# A helical minibinder for a Leptospira PemK/MazF family toxin

The starting design is a 74-residue minibinder that lays its second helix across the target, with its first and third helices touching at either side. The target is a PemK/MazF family toxin from a Leptospira type II toxin-antitoxin system. Nothing here is measured in a lab: the structures are predicted, and every effect is judged by computation.

Target sequence: MIKGDIGLFELPRQGGHEQEGMRPAIIVSYQNNCNHNMLMVIPITSNLTATRYPNTIELIPSTENGLTKPSIALIFQLRSISKNRFKKHLGKLSLQDLNYINLNMKALLQI

Starting binder: MSEKIREAARRQLELYRRVKAGEVPPEDREAALAKVKMRLGILATLQGGDADSPPDEEDRELFREVVAAAEAEQ

Predicted complex (target, then binder):
Amino acid sequence: MIKGDIGLFELPRQGGHEQEGMRPAIIVSYQNNCNHNMLMVIPITSNLTATRYPNTIELIPSTENGLTKPSIALIFQLRSISKNRFKKHLGKLSLQDLNYINLNMKALLQI
Amino acid sequence: MSEKIREAARRQLELYRRVKAGEVPPEDREAALAKVKMRLGILATLQGGDADSPPDEEDRELFREVVAAAEAEQ
């Protein structure tokens, strides 16, 4: 479980219309960025209407990233999650997509 | 670059404390808390990036608070 990995997580509800379920997410923390049992993740959705929101990045499916559909990284929904919620490794982001993620995270801080 | 991250961390921690202290309307509290915790989580992921100088004790304490707030329940 390292930065840039895409995994399947059992994400808790964050308020709204979601039901319990398995969803892909990007690990964006290094092992020293969090308490021992925790990760920082960015959720991924295949619901392309999410492009209506700011601070989203389209991810094109590839063998390396393990995605099977065009998908959207929801950077504004970055959150802490327990490592116990990690259920399955799906793949790894390209360096280019990880760089886009990093730039958008910095933009959200206005730095 | 590292100084910009420190300044952002201090700003977000102050905002976090104000939201927790009830200094936002009750109907806005959940959204304000979610936004500030998201930004604290970003800061946690950026703290040890490509910094050239080792962090001092003040930096370690600052980012210990950042991580704790980002990971807090509620």
């Amino acid at each position: 479980m390292i930065k840039g990995d895409i995994g399947l997580f059992e994400l808790p509800r964050q308020g709204g219309h979601e039901q319990e379920g398995m969803r892909p997410a990007i690990i964006v923390s290094y092992q020293n960025n969090c308490n021992h049992n925790m990760l920082m993740v960015i959720p991924i959705t295949s619901n392309l209407t999410a492009t209506r929101y700011p601070n989203t990045i389209e991810l094109i499916p590839s063998t390396e990233n393990g995605l099977t559909k065009p998908s959207i990284a929801l950077i504004f929904q970055l959150r802490s999650i327990s490592k116990n919620r990690f259920k399955k490794h799906l793949g790894k982001l390209s360096l280019q997509d990880l760089n886009y993620i990093n730039l958008n995270m910095k933009a959200l801080l206005q730095i | 670059m590292s100084e910009k991250i420190r300044e952002a961390a201090r700003r977000q921690l102050e905002l976090y404390r104000r939201v927790k202290a009830g200094e936002v309307p009750p109907e806005d509290r959940e959204a304000a808390l979610a936004k500030v915790k998201m930004r604290l989580g970003i800061l946690a992921t950026l703290q040890g990036g490509d910094a050239d100088s080792p962090p001092d004790e003040e930096d370690r304490e600052l980012f210990r608070e950042v991580v704790a707030a980002a990971e807090a329940e509620q």

On helix 2, binder M38, R39, I42 and L43 cover a hydrophobic patch that includes target M105, L108 and L109, while A44 and T45 lie toward target V28, N33 and M40. Helix 1 meets target I111, and helix 3 reaches target C34 and N35. Each candidate makes one or two swaps in the working design, the best one so far, and is compared with it.

## Helix 2 and its flanking contacts

Binder R11 grazes target L109 and I111, and G41 sits lightly against target M40 and L78. Is R11->Q with G41->W bad news for binding? Yes, the prediction is much worse. W41 packs against target M40 and S80, Q11 finds no lasting partner, and the binder shifts. Binder M38 loses target F76 and L108, and R39 loses its hydrogen bond to the L108 backbone. The tryptophan may prop the helix away, though the two swaps cannot be separated.

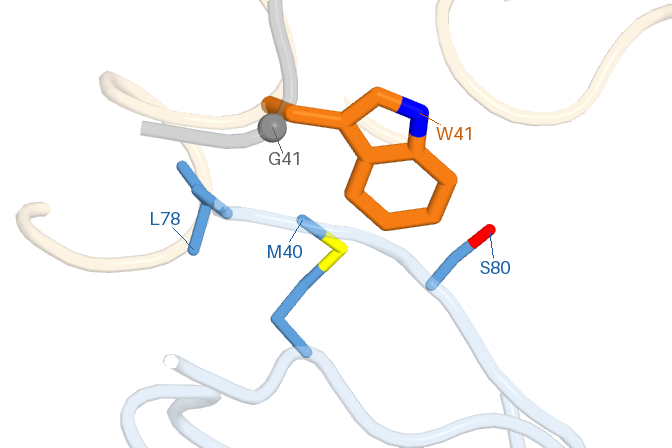
G41->W beside target M40, L78 and S80, with the old side chain gray, the new one orange and target residues blue. Here and below, any dashes link polar atoms that lie close in one sampled model; the text goes by what most predictions agree on, which may be fewer bonds.

Binder T45 rests on target V28, S29 and M40, close to G41's spot by M40 and L78. What is the verdict on G41->H with T45->L: tighter, looser or the same? Far looser, as modelled. H41 meets target M40, L78 and R79, and L45 keeps the threonine's partners. But binder A44 and E71 lose hydrogen bonds to target N33 and the N35 backbone, and V67 leaves target C34. Added bulk probably pushes this side of the interface open.

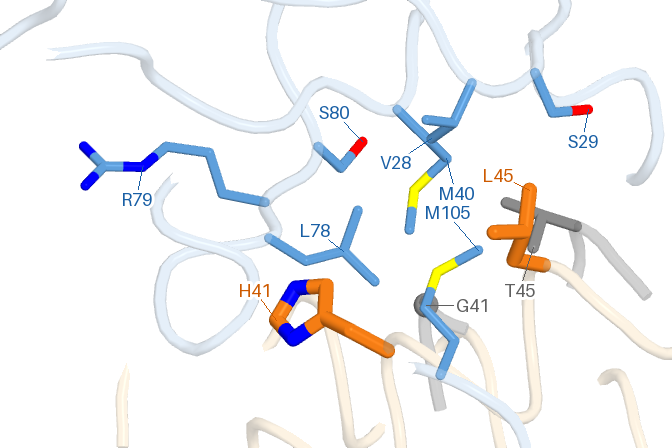
T45->L and G41->H among target V28, S29, M40, L78 and R79.

Binder M38 lies on target F76, L78 and L108. E71 hydrogen-bonds to the backbone and side chain of target N35 and touches target M38 and S80. Can M38->W with E71->N be regarded as beneficial? No, it is predicted to be strongly detrimental. W38 gives up L78, and N71 trades N35 for a hydrogen bond to S80, plausibly because asparagine has less reach. Binder T45 gains a backbone hydrogen bond to target K3, but R39 and A44 lose their bonds to the target.

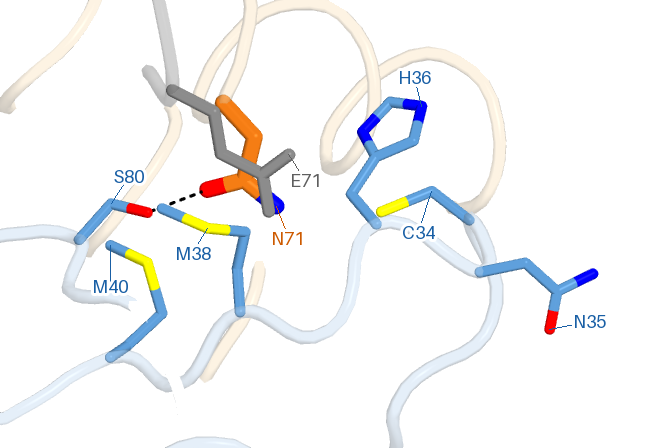
E71->N near target N35, M38 and S80.

Binder L43 leans on target L109, and V67 on target C34. Does L43->F with V67->I enhance binding? No, computed binding is diminished. Both larger side chains keep the same partners, so the contacts do not explain the drop.

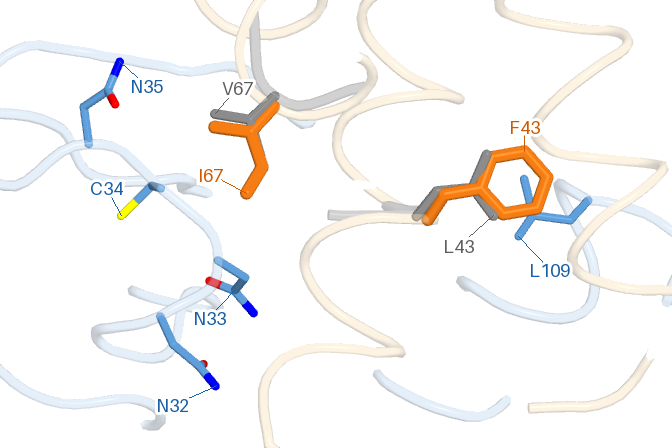
V67->I and L43->F with target C34 and L109.

## Helix 3 and the middle of helix 2

Binder A70, in helix 3, only brushes target M40 and S80. What does A70->P do to binding? It impairs it in the model. P70 skims target M38 and the binder settles differently. Binder R39 and T45 pick up packing on target L108 and M105, but T45 leaves S29 and M40, and A44 loses its bond to N33. Proline lacks the backbone NH that a helix relies on, so distortion is a likely cause.

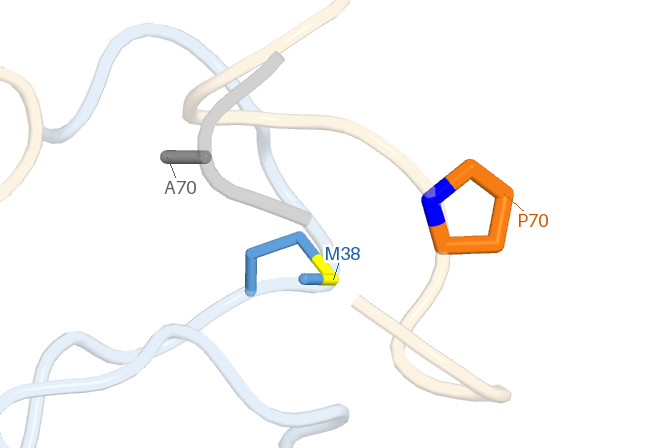
A70->P near target M38, with the old binder laid onto the new pose.

Binder G41 has only its faint contact with target M40 and L78. Is G41->A a gain-of-affinity swap? No, predicted affinity falls. A41 packs on L78, while binder E71 loses its hydrogen bond to the target N35 backbone. Alanine usually suits a helix better than glycine, so this lone swap suggests that even a methyl group crowds the target here. That also fits the tryptophan and histidine candidates.

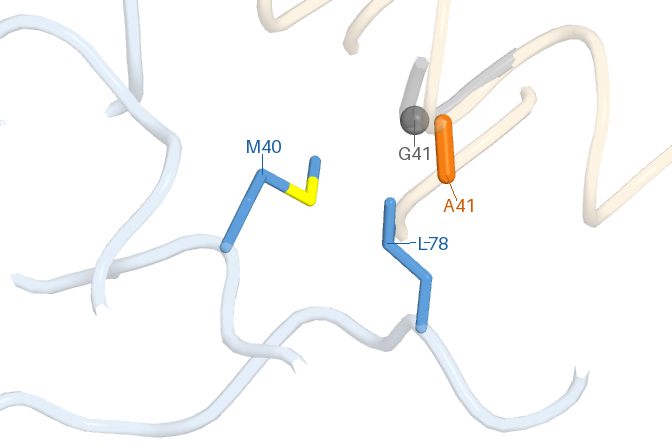
G41->A facing target M40 and L78.

With binder T45 on target V28, S29 and M40, and V67 on target C34, is T45->N with V67->Y bad news? Yes, the computed result is far worse. The complex has no reliable placement, so new contacts cannot be read. A polar amide among hydrophobic residues could be at fault, as could a bulky ring beside C34.

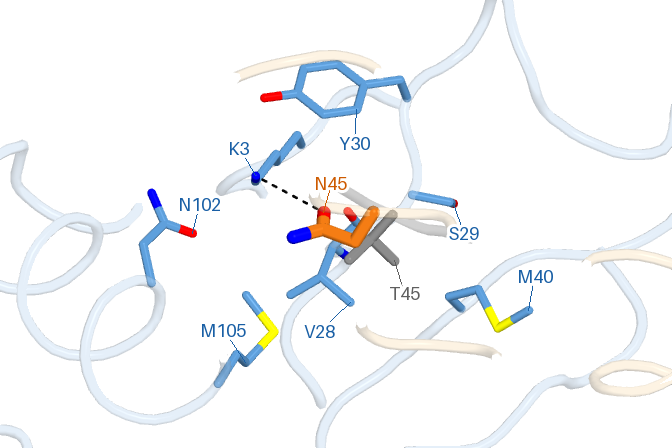
T45->N amid target V28, S29, M40 and M105.

Binder R11 skims target L109 and I111, while T45 covers target V28, S29 and M40. Is R11->Y with T45->S tighter, looser or the same? Looser, by prediction. Y11 makes no stable contact. S45 gains a backbone hydrogen bond to target K3 but packs only on V28, and binder M38 slips off target F76. Losing threonine's methyl group may leave the site underfilled, although the tyrosine could share the blame.

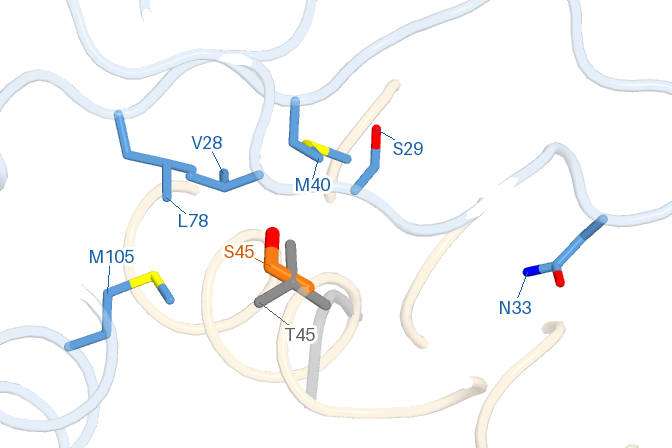
T45->S near target V28, S29 and M40.

## The end of helix 2 and the following loop

Just beyond binder T45 and its contacts with target V28, S29 and M40, Q47 brushes target N32 and N33. Is T45->F with Q47->F beneficial for engaging the target? No, it is expected to be very detrimental. The binder has no dependable position on the target. The rings may be too large for this surface, but there are no trustworthy contacts to confirm it.

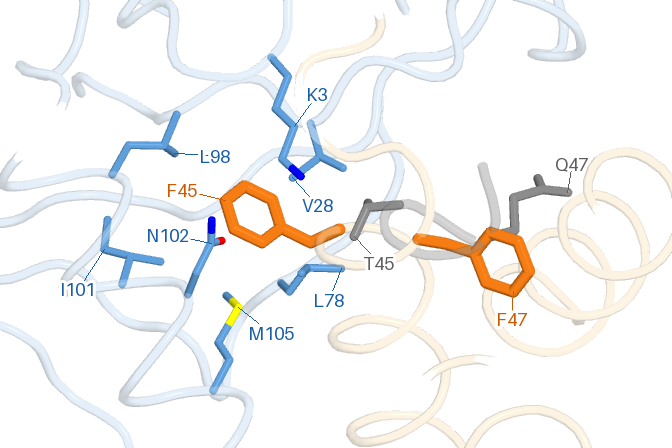
T45->F and Q47->F with target K3, V28, L78, N102 and M105.

Binder A44 makes a backbone hydrogen bond to target N33, and loop residue G49 has no regular partner. Is binding enhanced by A44->V with G49->P? Yes, it is enhanced in the prediction, and this candidate becomes the working design. V44 keeps the bond and adds packing on target N33 and M40, while P49 stays clear of the target. Valine plausibly fills a small gap, and proline may stiffen the loop, but neither is tested alone.

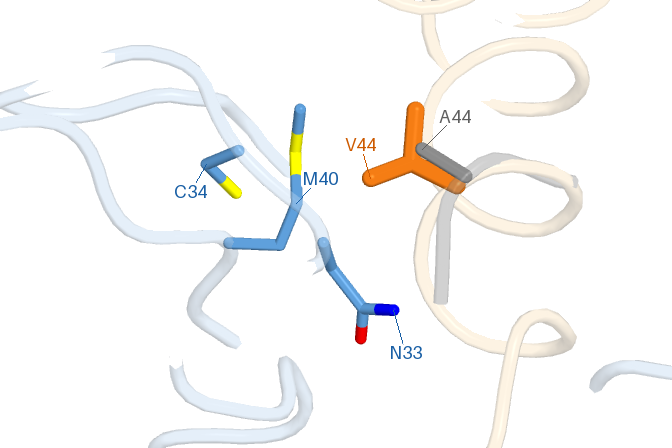
A44->V beside target N33, C34 and M40.

In the new working design, binder R11 hydrogen-bonds to the target L109 backbone. R39 bonds to the target L108 backbone and packs on L109. How does R11->L with R39->W affect binding? It severely impairs modelled binding. L11 has no persistent contact, and W39 keeps only the packing on L109. Binder I5 gains target I111, but M38 loses L108 and T45 loses S29. Arginines can cap exposed carbonyls at the end of a helix, and removing both may be the cost.

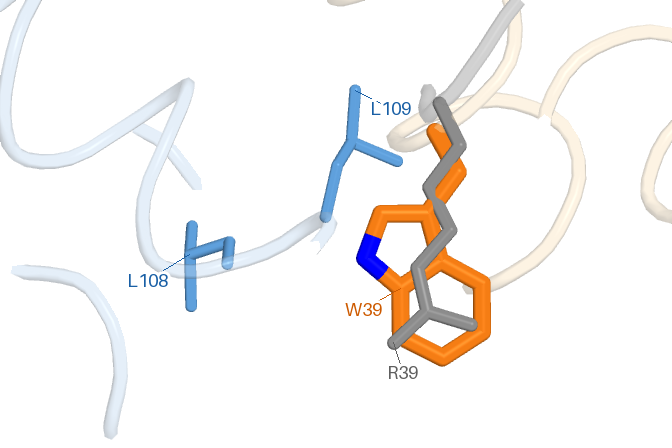
R39->W next to target L108 and L109.

Binder L46 lightly touches target K106, L109 and I111, and P49 holds no contact. Does L46->G with P49->K gain affinity? No, predicted affinity drops sharply, and the binder's placement becomes uncertain. Glycine removes a hydrophobic side chain and may fray the helix, while lysine might be repelled by target K106. Both explanations are conjecture.

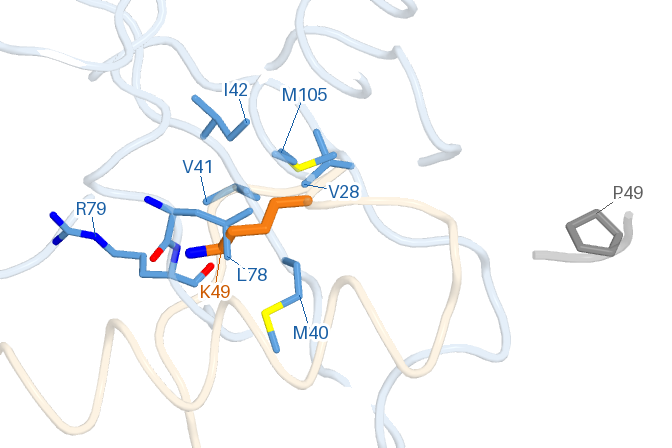
P49->K with target V28, M40, L78 and M105, the variant laid onto the earlier design's pose.

## Around the target's C-terminal helix

Binder K4 rests on target I111, and I42 sits among target M105, L108 and L109. Is K4->L with I42->L bad news for binding? Yes, the prediction worsens. L4 keeps I111, L42 adds target L78, and binder T45 reaches target M105. However, binder M38 loses L108 and T45 loses S29. Leucine's different branching may disturb its neighbors, though the swap at position 4 could also matter.

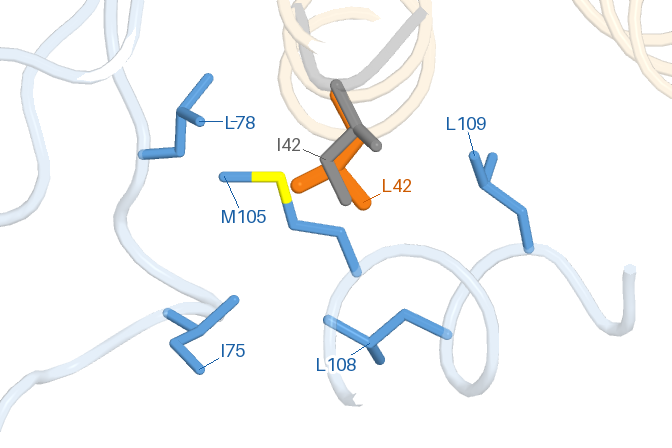
I42->L among target L78, M105, L108 and L109.

With binder K4 on target I111 and L43 on target L109, what is the verdict on K4->Y with L43->F? Looser, as computed. Y4 keeps I111 and adds a hydrogen bond to the target Q110 backbone, F43 stays on L109, and binder R11 loses its bond to the L109 backbone. Both candidates carrying F43 fare worse, which casts suspicion on the ring without isolating it.

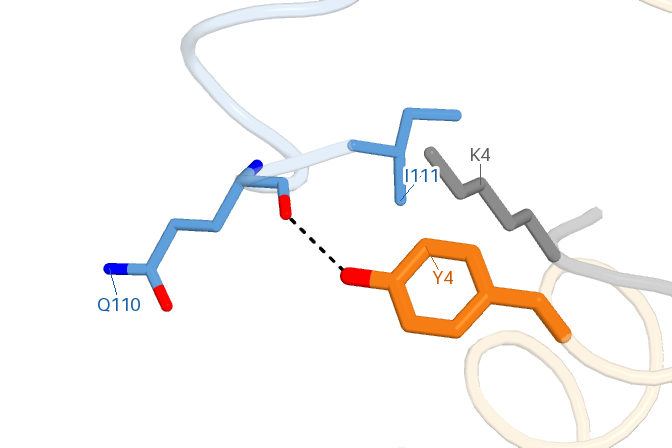
K4->Y beside target Q110 and I111.

Binder P49 has no settled contact with the target. Can P49->A be regarded as beneficial? Yes, it is predicted to be, and it joins the working design. A49 itself only grazes target K106, but binder D50 now forms a salt bridge with that lysine, and T45 and L46 pack on target M105. In exchange, V44 loses its bond to N33, and T45 leaves S29 and M40. Releasing proline's backbone constraint probably lets the loop settle toward the target helix.

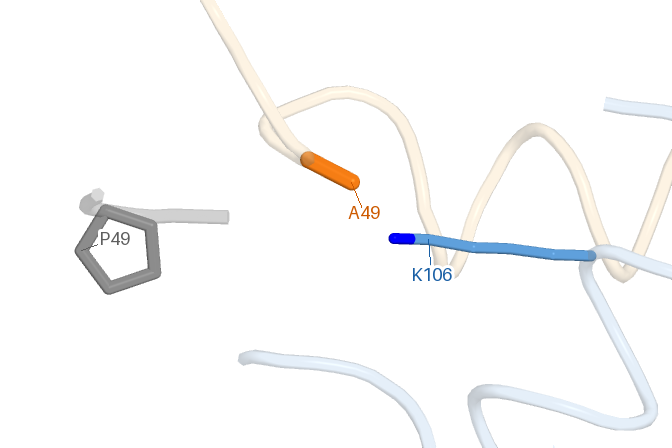
P49->A near target K106, with the old binder laid onto the new pose.

Binder R39 still bonds to the target L108 backbone and packs on L109, while V44 lies against target N33 and M40. Is binding enhanced by R39->Y with V44->F? No, it is greatly diminished in the model. Y39 packs on L108 and L109 without the hydrogen bond, and F44 adds target S29. Binder M38 loses L108, and E71 loses its hydrogen bonds to target N35. The rings appear to make local contacts at the expense of the wider fit.

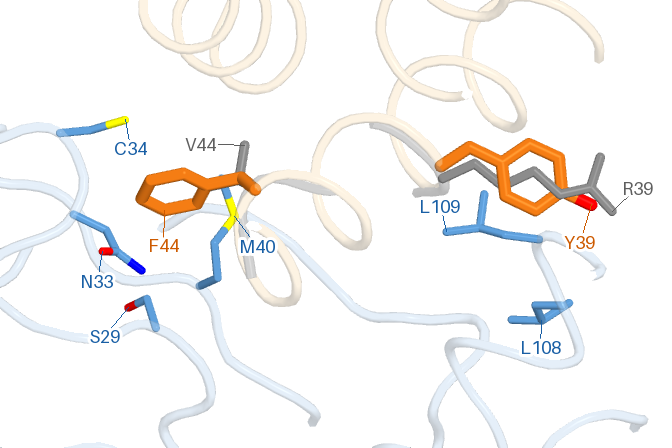
V44->F and R39->Y with target S29, N33, M40, L108 and L109.

Binder I42 packs on target M105, L108 and L109, and T45 now rests on target V28 and M105. What does I42->M with T45->V do to binding? It enhances predicted binding, and both swaps are kept. M42 adds target I75, V45 regains target M40, and binder L46 reaches target N102. Binder M38 leaves F76, and R39 exchanges its hydrogen bond for packing on L108. Flexible methionine likely reaches farther into the patch, while valine keeps threonine's shape and replaces its hydroxyl with a methyl. Their separate contributions are unknown.

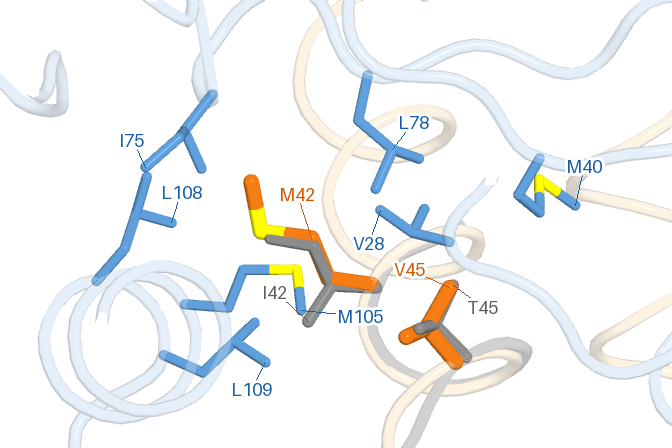
T45->V and I42->M among target V28, M40, I75, M105, L108 and L109.

## What this target wants from a binder

The best design overall carries I42->M, A44->V, T45->V and G49->A. Its modelled interface is confident, and it is predicted to bind far better than the start.

Final binder: MSEKIREAARRQLELYRRVKAGEVPPEDREAALAKVKMRLGMLVVLQGADADSPPDEEDRELFREVVAAAEAEQ

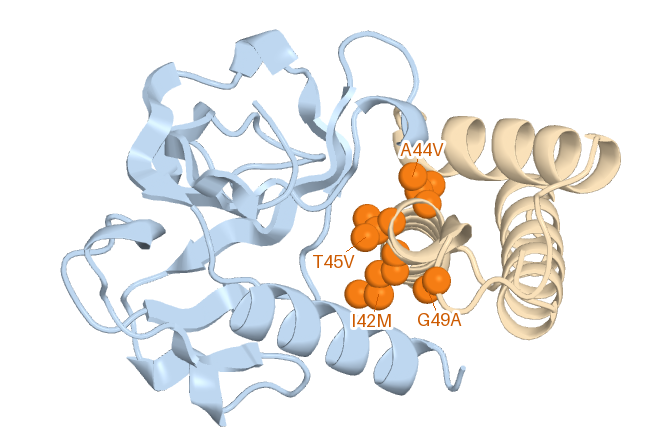
The final complex, with the target pale blue, the binder pale orange and side chains that differ from the start as orange spheres.

The predictions favor a close-fitting, mostly aliphatic face on helix 2. Binder M38, M42, L43 and L46 cover the patch around target M105, L108 and L109. Small branched side chains at binder 44 and 45 suit the surface around target V28, N33 and M40, and position 41 does best as glycine.

At the edges, the favored design has E71 hydrogen-bonded to target N35, V67 on target C34 and K4 on target I111. Alanine is preferred to proline at binder 49, with neighboring D50 paired to target K106. Arginines at binder 11 and 39 appear worth keeping, though they are only ever replaced alongside other swaps, and the final design fares well without R39's hydrogen bond.

The predictions argue against adding a side chain at binder 41 or a proline at 70. Every candidate that introduces an aromatic ring also fares worse, though always with a second swap. On this target, a new local contact often comes with losses elsewhere, so each swap is best judged by the whole interface.